Reading the interface between a nanobody and a DsrE family protein

The target is a bacterial DsrE family protein from Pseudomonadota, and the sequence used here may be a single domain of it.

Target sequence: MGTAKTLVVLGRHDHTEAMRVAAGLTIFGHAVRLILMGGPVADTPENAVQAESLELADVEPETTVPDQGLPYLDTAALAAALATAEAVISL

The binder is a nanobody of 121 residues. Both chains are numbered sequentially, so positions do not follow an antibody numbering scheme.

Starting nanobody: QVQLQESGGGLEQPGGSLRLSCATSGVSFDINAIGWYRQAPGKQRELVATFISGEPPDYADFVEGRFTISRDNAKNTVYLQMNGLRPEDTAVYYCHALIKREGTVIARNYWGQGTQVTVSS

Folding the sequences together gives this model.
Amino acid sequence: MGTAKTLVVLGRHDHTEAMRVAAGLTIFGHAVRLILMGGPVADTPENAVQAESLELADVEPETTVPDQGLPYLDTAALAAALATAEAVISL
Amino acid sequence: QVQLQESGGGLEQPGGSLRLSCATSGVSFDINAIGWYRQAPGKQRELVATFISGEPPDYADFVEGRFTISRDNAKNTVYLQMNGLRPEDTAVYYCHALIKREGTVIARNYWGQGTQVTVSS
Repeated sequence: MGTAKTLVVLGRHDHTEAMRVAAGLTIFGHAVRLILMGGPVADTPENAVQAESLELADVEPETTVPDQGLPYLDTAALAAALATAEAVISL
Repeated sequence: QVQLQESGGGLEQPGGSLRLSCATSGVSFDINAIGWYRQAPGKQRELVATFISGEPPDYADFVEGRFTISRDNAKNTVYLQMNGLRPEDTAVYYCHALIKREGTVIARNYWGQGTQVTVSS
């Protein structure tokens, strides 16, 4: 296994896909931050499946929405995470 | 090819004003973030002001209401209006953008070459 890269998966429009991709990249050995923005994650069966995949991959999502029971990123923290990432997958 | 071009830097007196511009070119694109960073000699680069798509503009605490970021989407240009300049604002100011090209999910970071702002009595 070569040097792991820090990747950001940014869920702007498609939270379901962002969660799925983040779990998959982590299983492949990448260091992944999953950041969900644009609103709370909808309570759907599809999102519940992806939340389980994230738990299995040991990925804790971060959010720009306060009071969601997840680590919160204010705008400055979000900007820093994006500007210093080795790559950003924007979904 | 994406290019960011800063302009508007220069020498100013304390209390003076400058307006920085950053023109983006070469993109067919979704700008995920765009803004301004600065780096003074011997210091690390630090955020000044940013637009992140879907969020209101945000400013570093040291700005203290003196600077305003704005955009002109028709010209693909972002501005930093700097009022009440202080000697500690002396730095190279860099435009930054996180840009996703059409047809991809990958967004990439782009940096301008920087424009010098010097504030001295």

The site on the target comprises a helix running from Thr75 to Thr84, a short loop of Ala85 and Glu86, a strand from Ala87 to Leu91, and the loop residues Arg12 and Met37. All structures and binding effects here are model predictions, and none is an experimental finding.

At the start, the nanobody's CDR3 loop pairs with the target strand through the backbones of Val105 and Ala107, while its His96, Leu98 and Asn109 meet the end of the helix. Ile52, Glu55 and Asp58 in CDR2 cover the earlier part of the helix and target Met37. The binder's Asp30, Asn32 and Ser53 make polar contacts with target Arg12. Each step makes one or more replacements in the template, the best design so far, and is compared with it.

Consider first Ser53→Gln in CDR2. Predicted affinity is neither raised nor lowered. Glutamine hydrogen-bonds to target Arg12 as serine does, although the binder's Asn32 loses touch with that arginine. The longer polar side chain seems to offer no net advantage, and the template keeps serine.

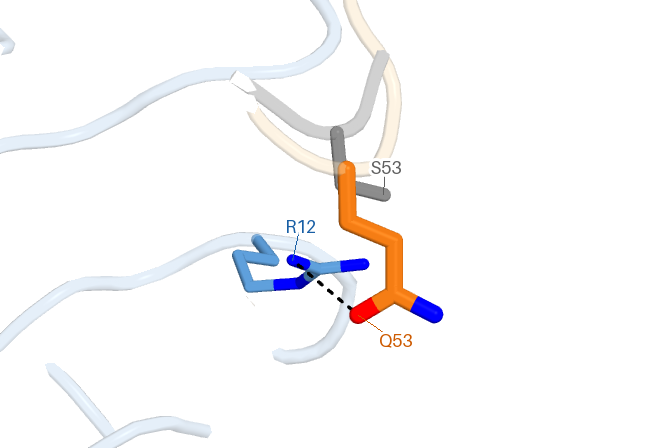
Ser53→Gln beside target Arg12, with the old side chain in gray, the new one in orange and target residues in blue. Throughout, dashed lines are the polar contacts of just the one model drawn; only those that persist from model to model count as bonds in the text.

For Ala107→Leu in CDR3, the predicted outcome is a large loss of affinity. The backbone bond to target Val88 survives, and leucine reaches target Ser90 as well. However, the binder's Asn32 loses its bond to that serine, and Asp30 its salt bridge to target Arg12. The extra bulk probably crowds a space suited to alanine.

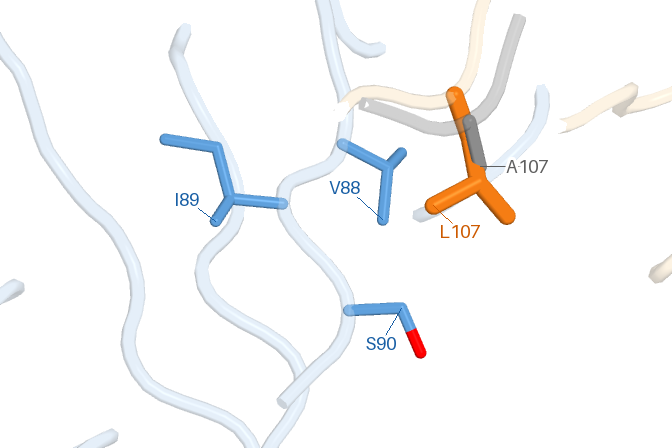
Ala107→Leu with target Val88, Ile89 and Ser90.

Swapped into the template, Ser53→Arg is expected to impair binding. Residue 53 now bonds to target Arg12 through its backbone and lays a positive side chain against it, and the salt bridge from the binder's Asp30 disappears. Since neutral glutamine is tolerated here, charge repulsion is the likely cost.

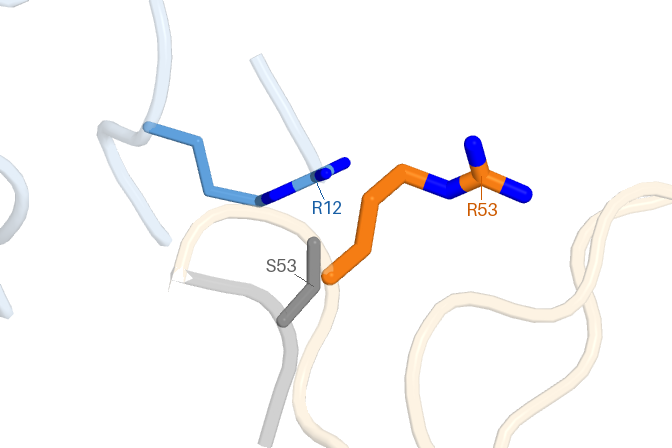
Ser53→Arg next to target Arg12.

Val105→Pro in CDR3 is binding-neutral in the model. Proline gives up valine's contact with target Leu91 but keeps the one with Ile89, along with the backbone bond to Ser90. Proline has no amide hydrogen to donate, so this pairing presumably uses its carbonyl. Valine stays.

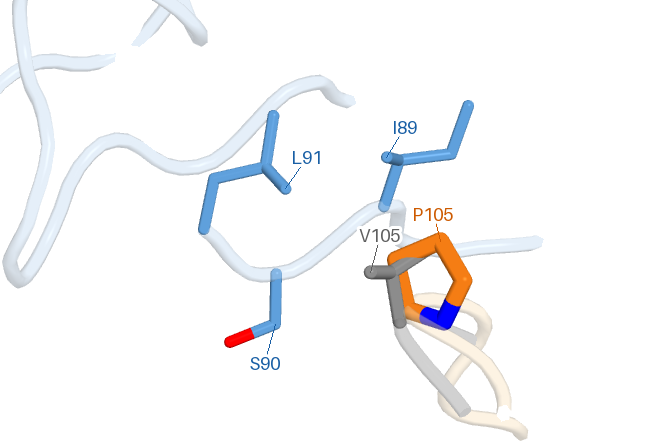
Val105→Pro with target Ile89, Ser90 and Leu91.

Against the template, Asp58→Asn, Leu98→Val and Asn109→Leu together are predicted to make a poorer binder. Residue 58 still rests on target Thr75. The shorter Val98 reaches target Val88 but no longer Leu82. Leu109 touches target Ala85 but cannot reproduce asparagine's hydrogen bonds to the backbone of Leu82 and Ala83. Either CDR3 replacement could be responsible, and this step cannot separate them.

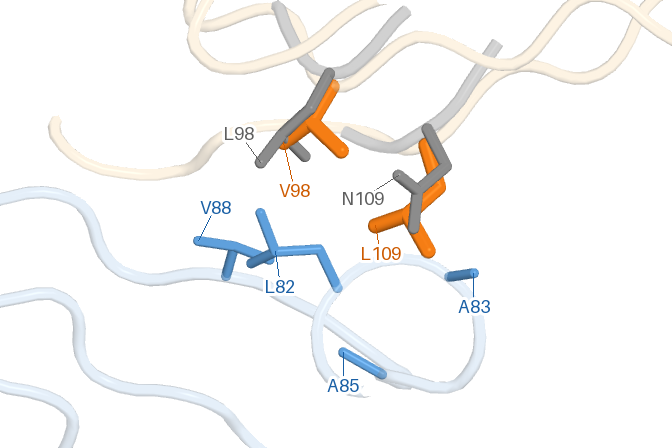
Asn109→Leu and Leu98→Val with target Leu82, Ala83, Ala85 and Val88.

Under Asp30→Ala, Asn32→Gly and Ser53→Ala, computed binding is worse. The two CDR1 positions let go of the target, giving up the salt bridge to Arg12 and hydrogen bonds to Arg12 and Ser90. Ala53 holds target Arg12 only through its backbone. Trimming all three side chains probably leaves this edge of the site poorly covered.

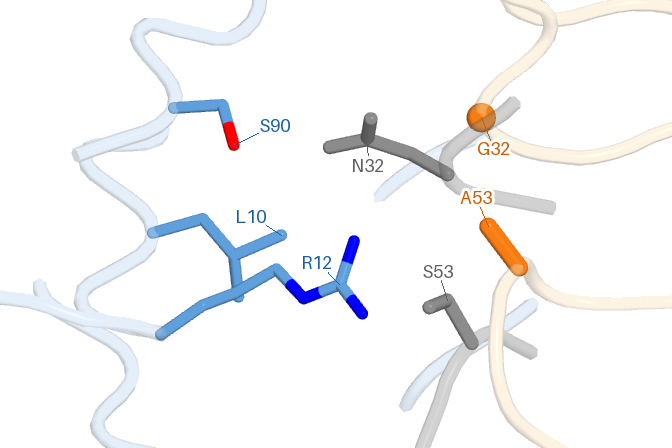
Asn32→Gly and Ser53→Ala with target Leu10, Arg12 and Ser90.

Now take Asn32→Leu alone. Predicted affinity is raised, and this design becomes the template. Asparagine's hydrogen bonds to target Arg12 and Ser90 give way to a glancing contact with each, and the binder's Asp30 loses its salt bridge. Asn109 gains a bond to the backbone of target Ala85, but that also appears in poorer designs, so the contacts do not explain the gain. Perhaps leucine costs less to remove from water than the polar group does.

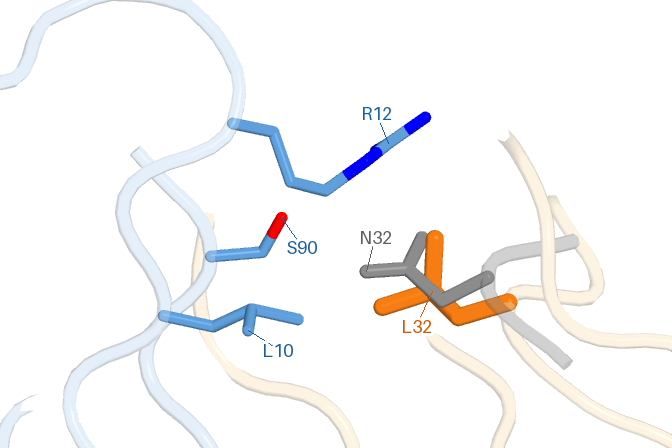
Asn32→Leu with target Leu10, Arg12 and Ser90.

For Glu55→Leu in CDR2, the prediction is a gain of affinity, and the replacement is carried forward. Both side chains lie against target Met37. A carboxylate sheds water at a cost that methionine cannot repay, so removing the charge from this nonpolar neighbour plausibly helps.

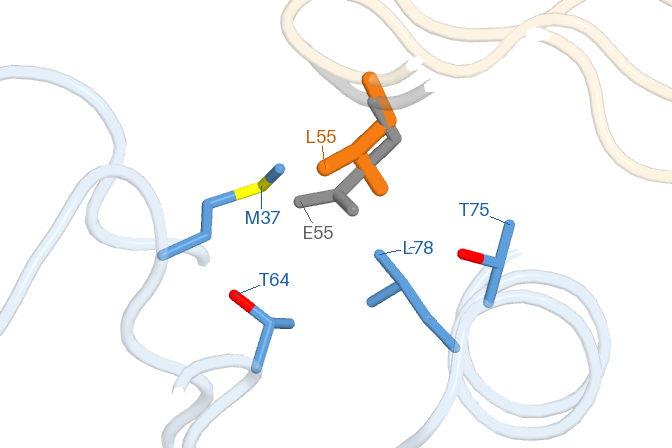
Glu55→Leu with target Met37, Thr64, Thr75 and Leu78.

Introduced on its own, Asp58→Asn does not alter predicted binding. The two residues are similar in shape and both touch target Thr75, so the charge seems to matter little here. This also points to the CDR3 replacements as the cause of the earlier loss involving Asn58. The template keeps aspartate.

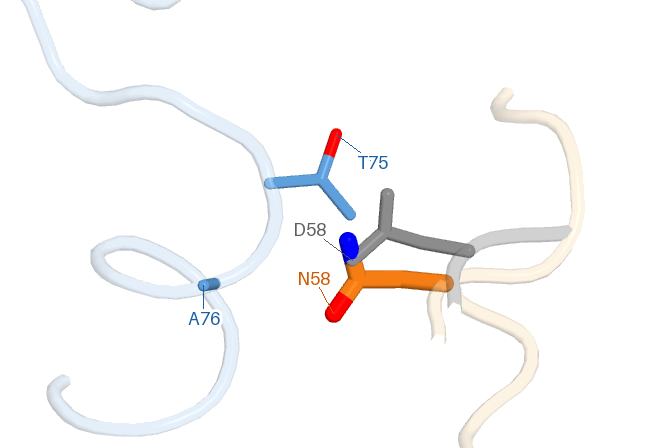
Asp58→Asn with target Thr75 and Ala76.

The combination of Leu32→Ala, Lys100→Val and Val105→Ala is a large loss for modelled binding. Ala32 only grazes target Arg12, and Val100 loses the firm contact that lysine makes with target Ser90 in this template. Ala105 keeps its backbone bond but leaves target Ile89 and Leu91 uncovered. Thinner coverage of the strand is a reasonable explanation, though no single replacement can be blamed. The Asp30 salt bridge to target Arg12 returns without rescuing the design.

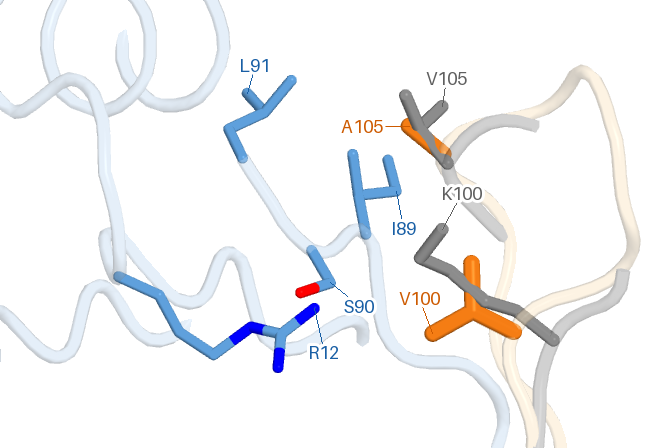
Val105→Ala and Lys100→Val with target Arg12, Ile89, Ser90 and Leu91.

Compared with the template, Ala33→Val, Asp58→Tyr and Arg108→Phe are predicted to give a better binder, and all three are kept. Val33 comes lightly against target Leu82, where alanine makes no lasting contact. Tyr58 extends the contact with target Thr75 to Ala76. Phe108 settles on target Ala87, whereas arginine only brushes Glu86. Small target side chains leave room for aromatic rings to lie close, which may be the benefit, but the credit belongs to the set.

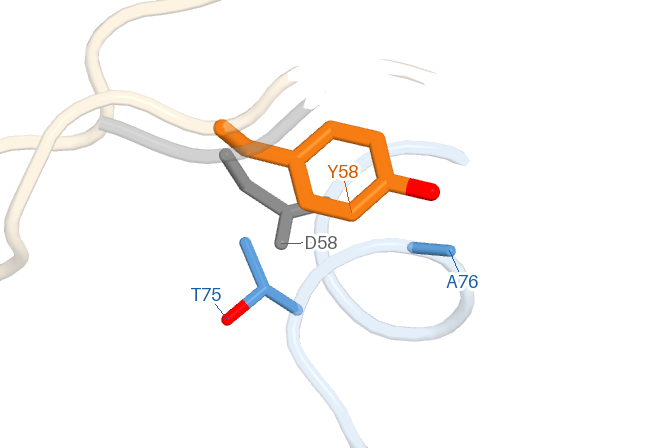
Asp58→Tyr with target Thr75 and Ala76.

With Leu98→Phe, predicted binding is far worse. The ring touches the same target residues as leucine, Leu82 and Val88, but the binder's Asn109 loses its bonds to the backbone of target Leu82 and Ala85. Phenylalanine appears too large for this space, disturbing a neighbour's hydrogen bonds.

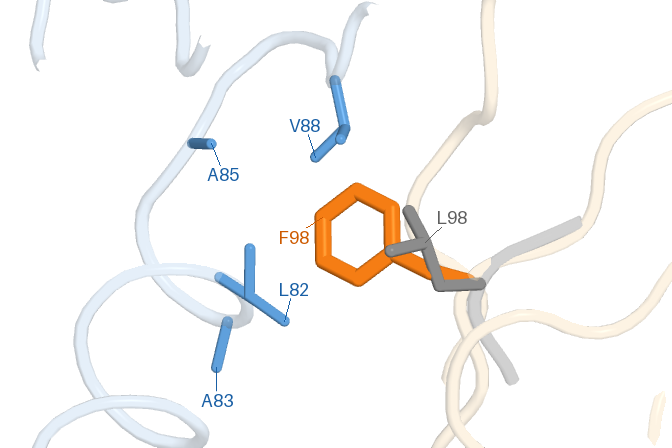
Leu98→Phe with target Leu82, Ala83, Ala85 and Val88.

Consider Asn109→Val. Computed affinity is sharply lowered. Asparagine bonds to the backbone of target Leu82, Ala83 and Ala85, while valine merely skims them. The last turn of a helix exposes carbonyls that lack partners within the helix, and a side-chain amide can satisfy them. A hydrocarbon cannot, which also fits the earlier loss involving Leu109.

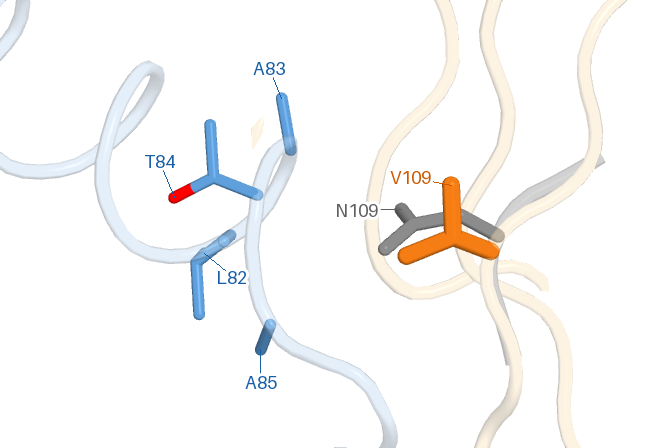
Asn109→Val with target Leu82, Ala83, Thr84 and Ala85.

For Val105→Pro, now made in the updated template, the predicted outcome is no change in affinity. Again the contact with target Leu91 goes, while the Ile89 contact and Ser90 backbone bond remain. Touching Leu91 therefore seems dispensable. Valine is retained.

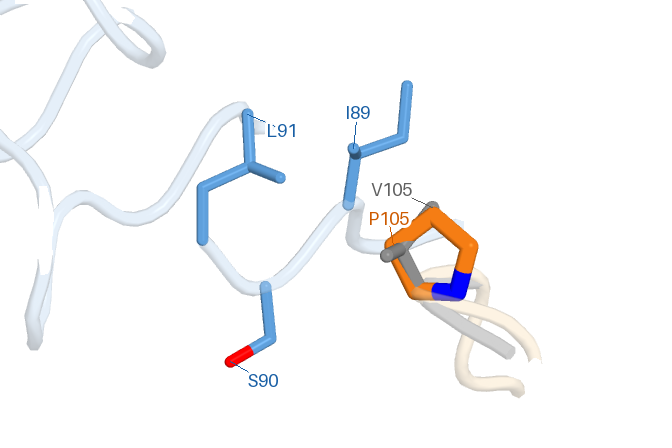
Val105→Pro beside target Ile89, Ser90 and Leu91.

Placed in the template, Tyr58→Phe leaves modelled binding about the same. Both rings cover target Thr75 and Ala76, suggesting that the hydroxyl adds little to what the ring provides. Tyrosine stays.

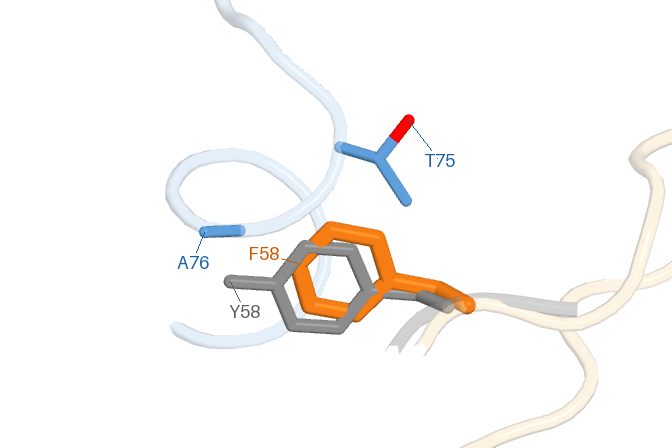
Tyr58→Phe with target Thr75 and Ala76.

Leu98→Glu is a predicted loss for binding. Glutamate keeps the contact with target Val88, loses Leu82, and puts a charge in nonpolar surroundings. Closer contacts from the binder's Leu32 and Val33 do not compensate. Taken with the phenylalanine result, this suggests that position 98 is selective for both size and hydrophobicity.

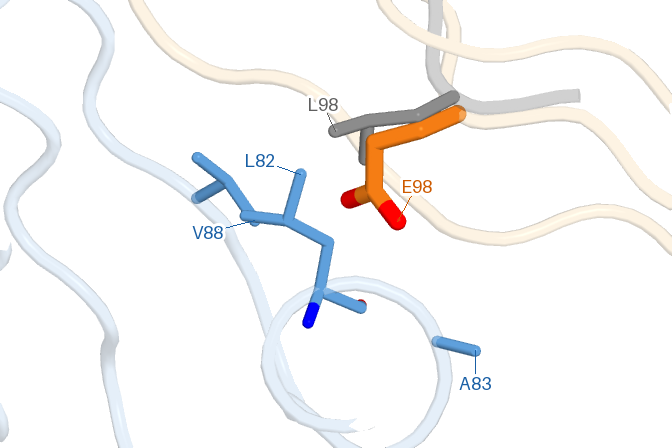
Leu98→Glu with target Leu82, Ala83 and Val88.

Against the template, Leu55→Arg is predicted to leave the binder essentially unchanged. Arginine leaves target Met37, hydrogen-bonds to Thr75 and leans on Leu78, apparently an even trade. The earlier gain at this position may thus owe more to removing glutamate than to leucine in particular. The template keeps leucine.

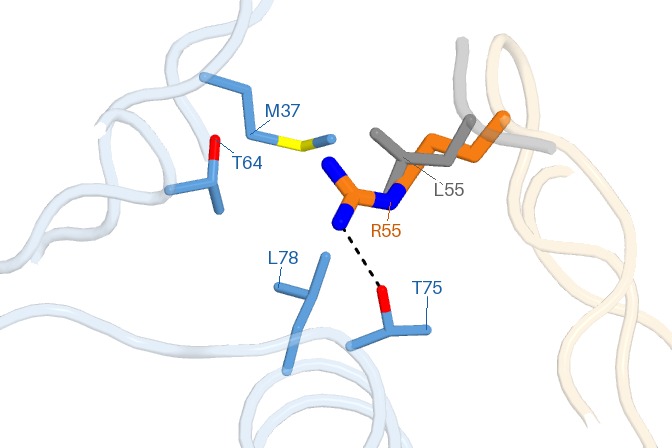
Leu55→Arg with target Met37, Thr64, Thr75 and Leu78.

Under Val33→Leu, Val105→Met and Ile106→Phe, expected binding is worse. Leu33 makes firmer contact with target Ala79 and Leu82, and Phe106 with target Ile89. Met105 still touches Ile89 but loses target Leu91 and the backbone bond to Ser90. Since proline gives up Leu91 harmlessly, the broken strand pairing is the likelier cost, though any of the three larger residues could cause it.

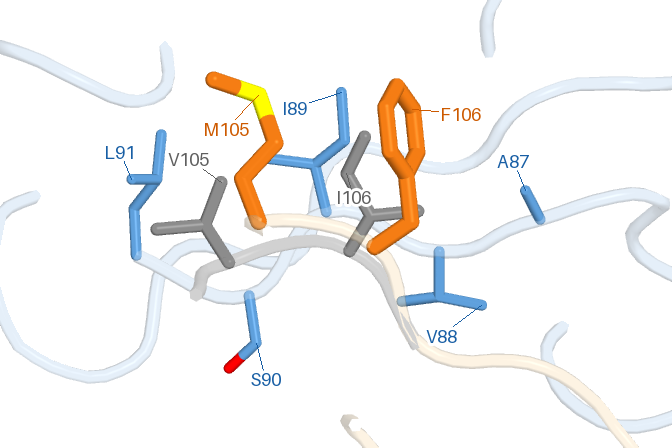
Val105→Met and Ile106→Phe along the target strand from Ala87 to Leu91.

Consider Leu32→Gly, Ile106→Thr and Phe108→Asp together. Predicted affinity is lowered. Gly32 loses leucine's light contact with target Arg12 and Ser90, while Thr106 skims the strand much as isoleucine does. Asp108 gives up the ring's close fit on target Ala87 and brings a negative charge near target Glu86. Lost nonpolar surface and repulsion may both contribute.

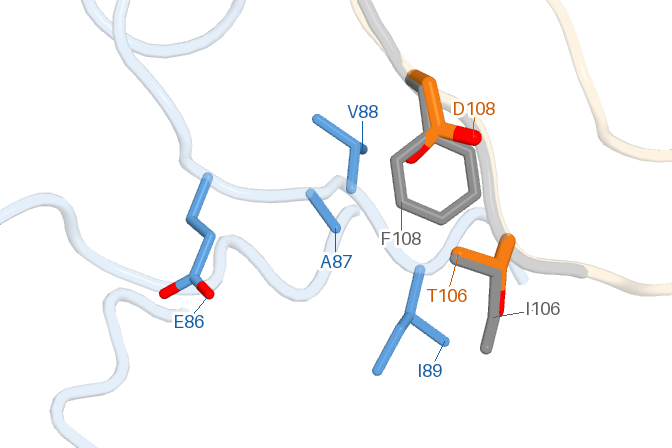
Ile106→Thr and Phe108→Asp with target Glu86, Ala87, Val88 and Ile89.

The best design overall carries Asn32→Leu, Ala33→Val, Glu55→Leu, Asp58→Tyr and Arg108→Phe. It is predicted to bind far better than the starting nanobody, and its interface is modelled with confidence.

Final nanobody: QVQLQESGGGLEQPGGSLRLSCATSGVSFDILVIGWYRQAPGKQRELVATFISGLPPYYADFVEGRFTISRDNAKNTVYLQMNGLRPEDTAVYYCHALIKREGTVIAFNYWGQGTQVTVSS

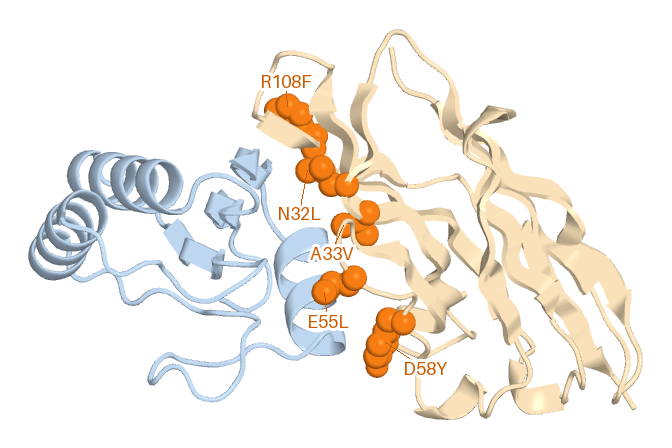
The whole final complex, with the target in pale blue, the binder in pale orange and side chains that differ from the start as orange spheres.

For this target, the predictions favor a CDR3 that pairs with the strand and caps the helix. Keep the backbone bonds from binder positions 105 and 107 to target Ser90 and Val88, with valine or proline at 105 and a small residue at 107. Keep leucine at 98 against target Leu82 and Val88, and asparagine at 109 for the helix end. His96, Ile52 and Leu55 meet the helix and target Met37 in the best design, although the first two are never varied.

Around that core, the predictions favor leucine at binder position 32, a neutral polar residue at 53, and leucine or arginine over glutamate at 55. A ring at 58 over target Thr75 and Ala76, phenylalanine at 108 over target Ala87 and valine at 33 are supported as a group. The salt bridge to target Arg12 appears optional. The predictions argue against added bulk at 98 or 107, an acid at 98, a hydrophobic residue at 109, a positive charge at 53, and shrinking several contacting side chains at once.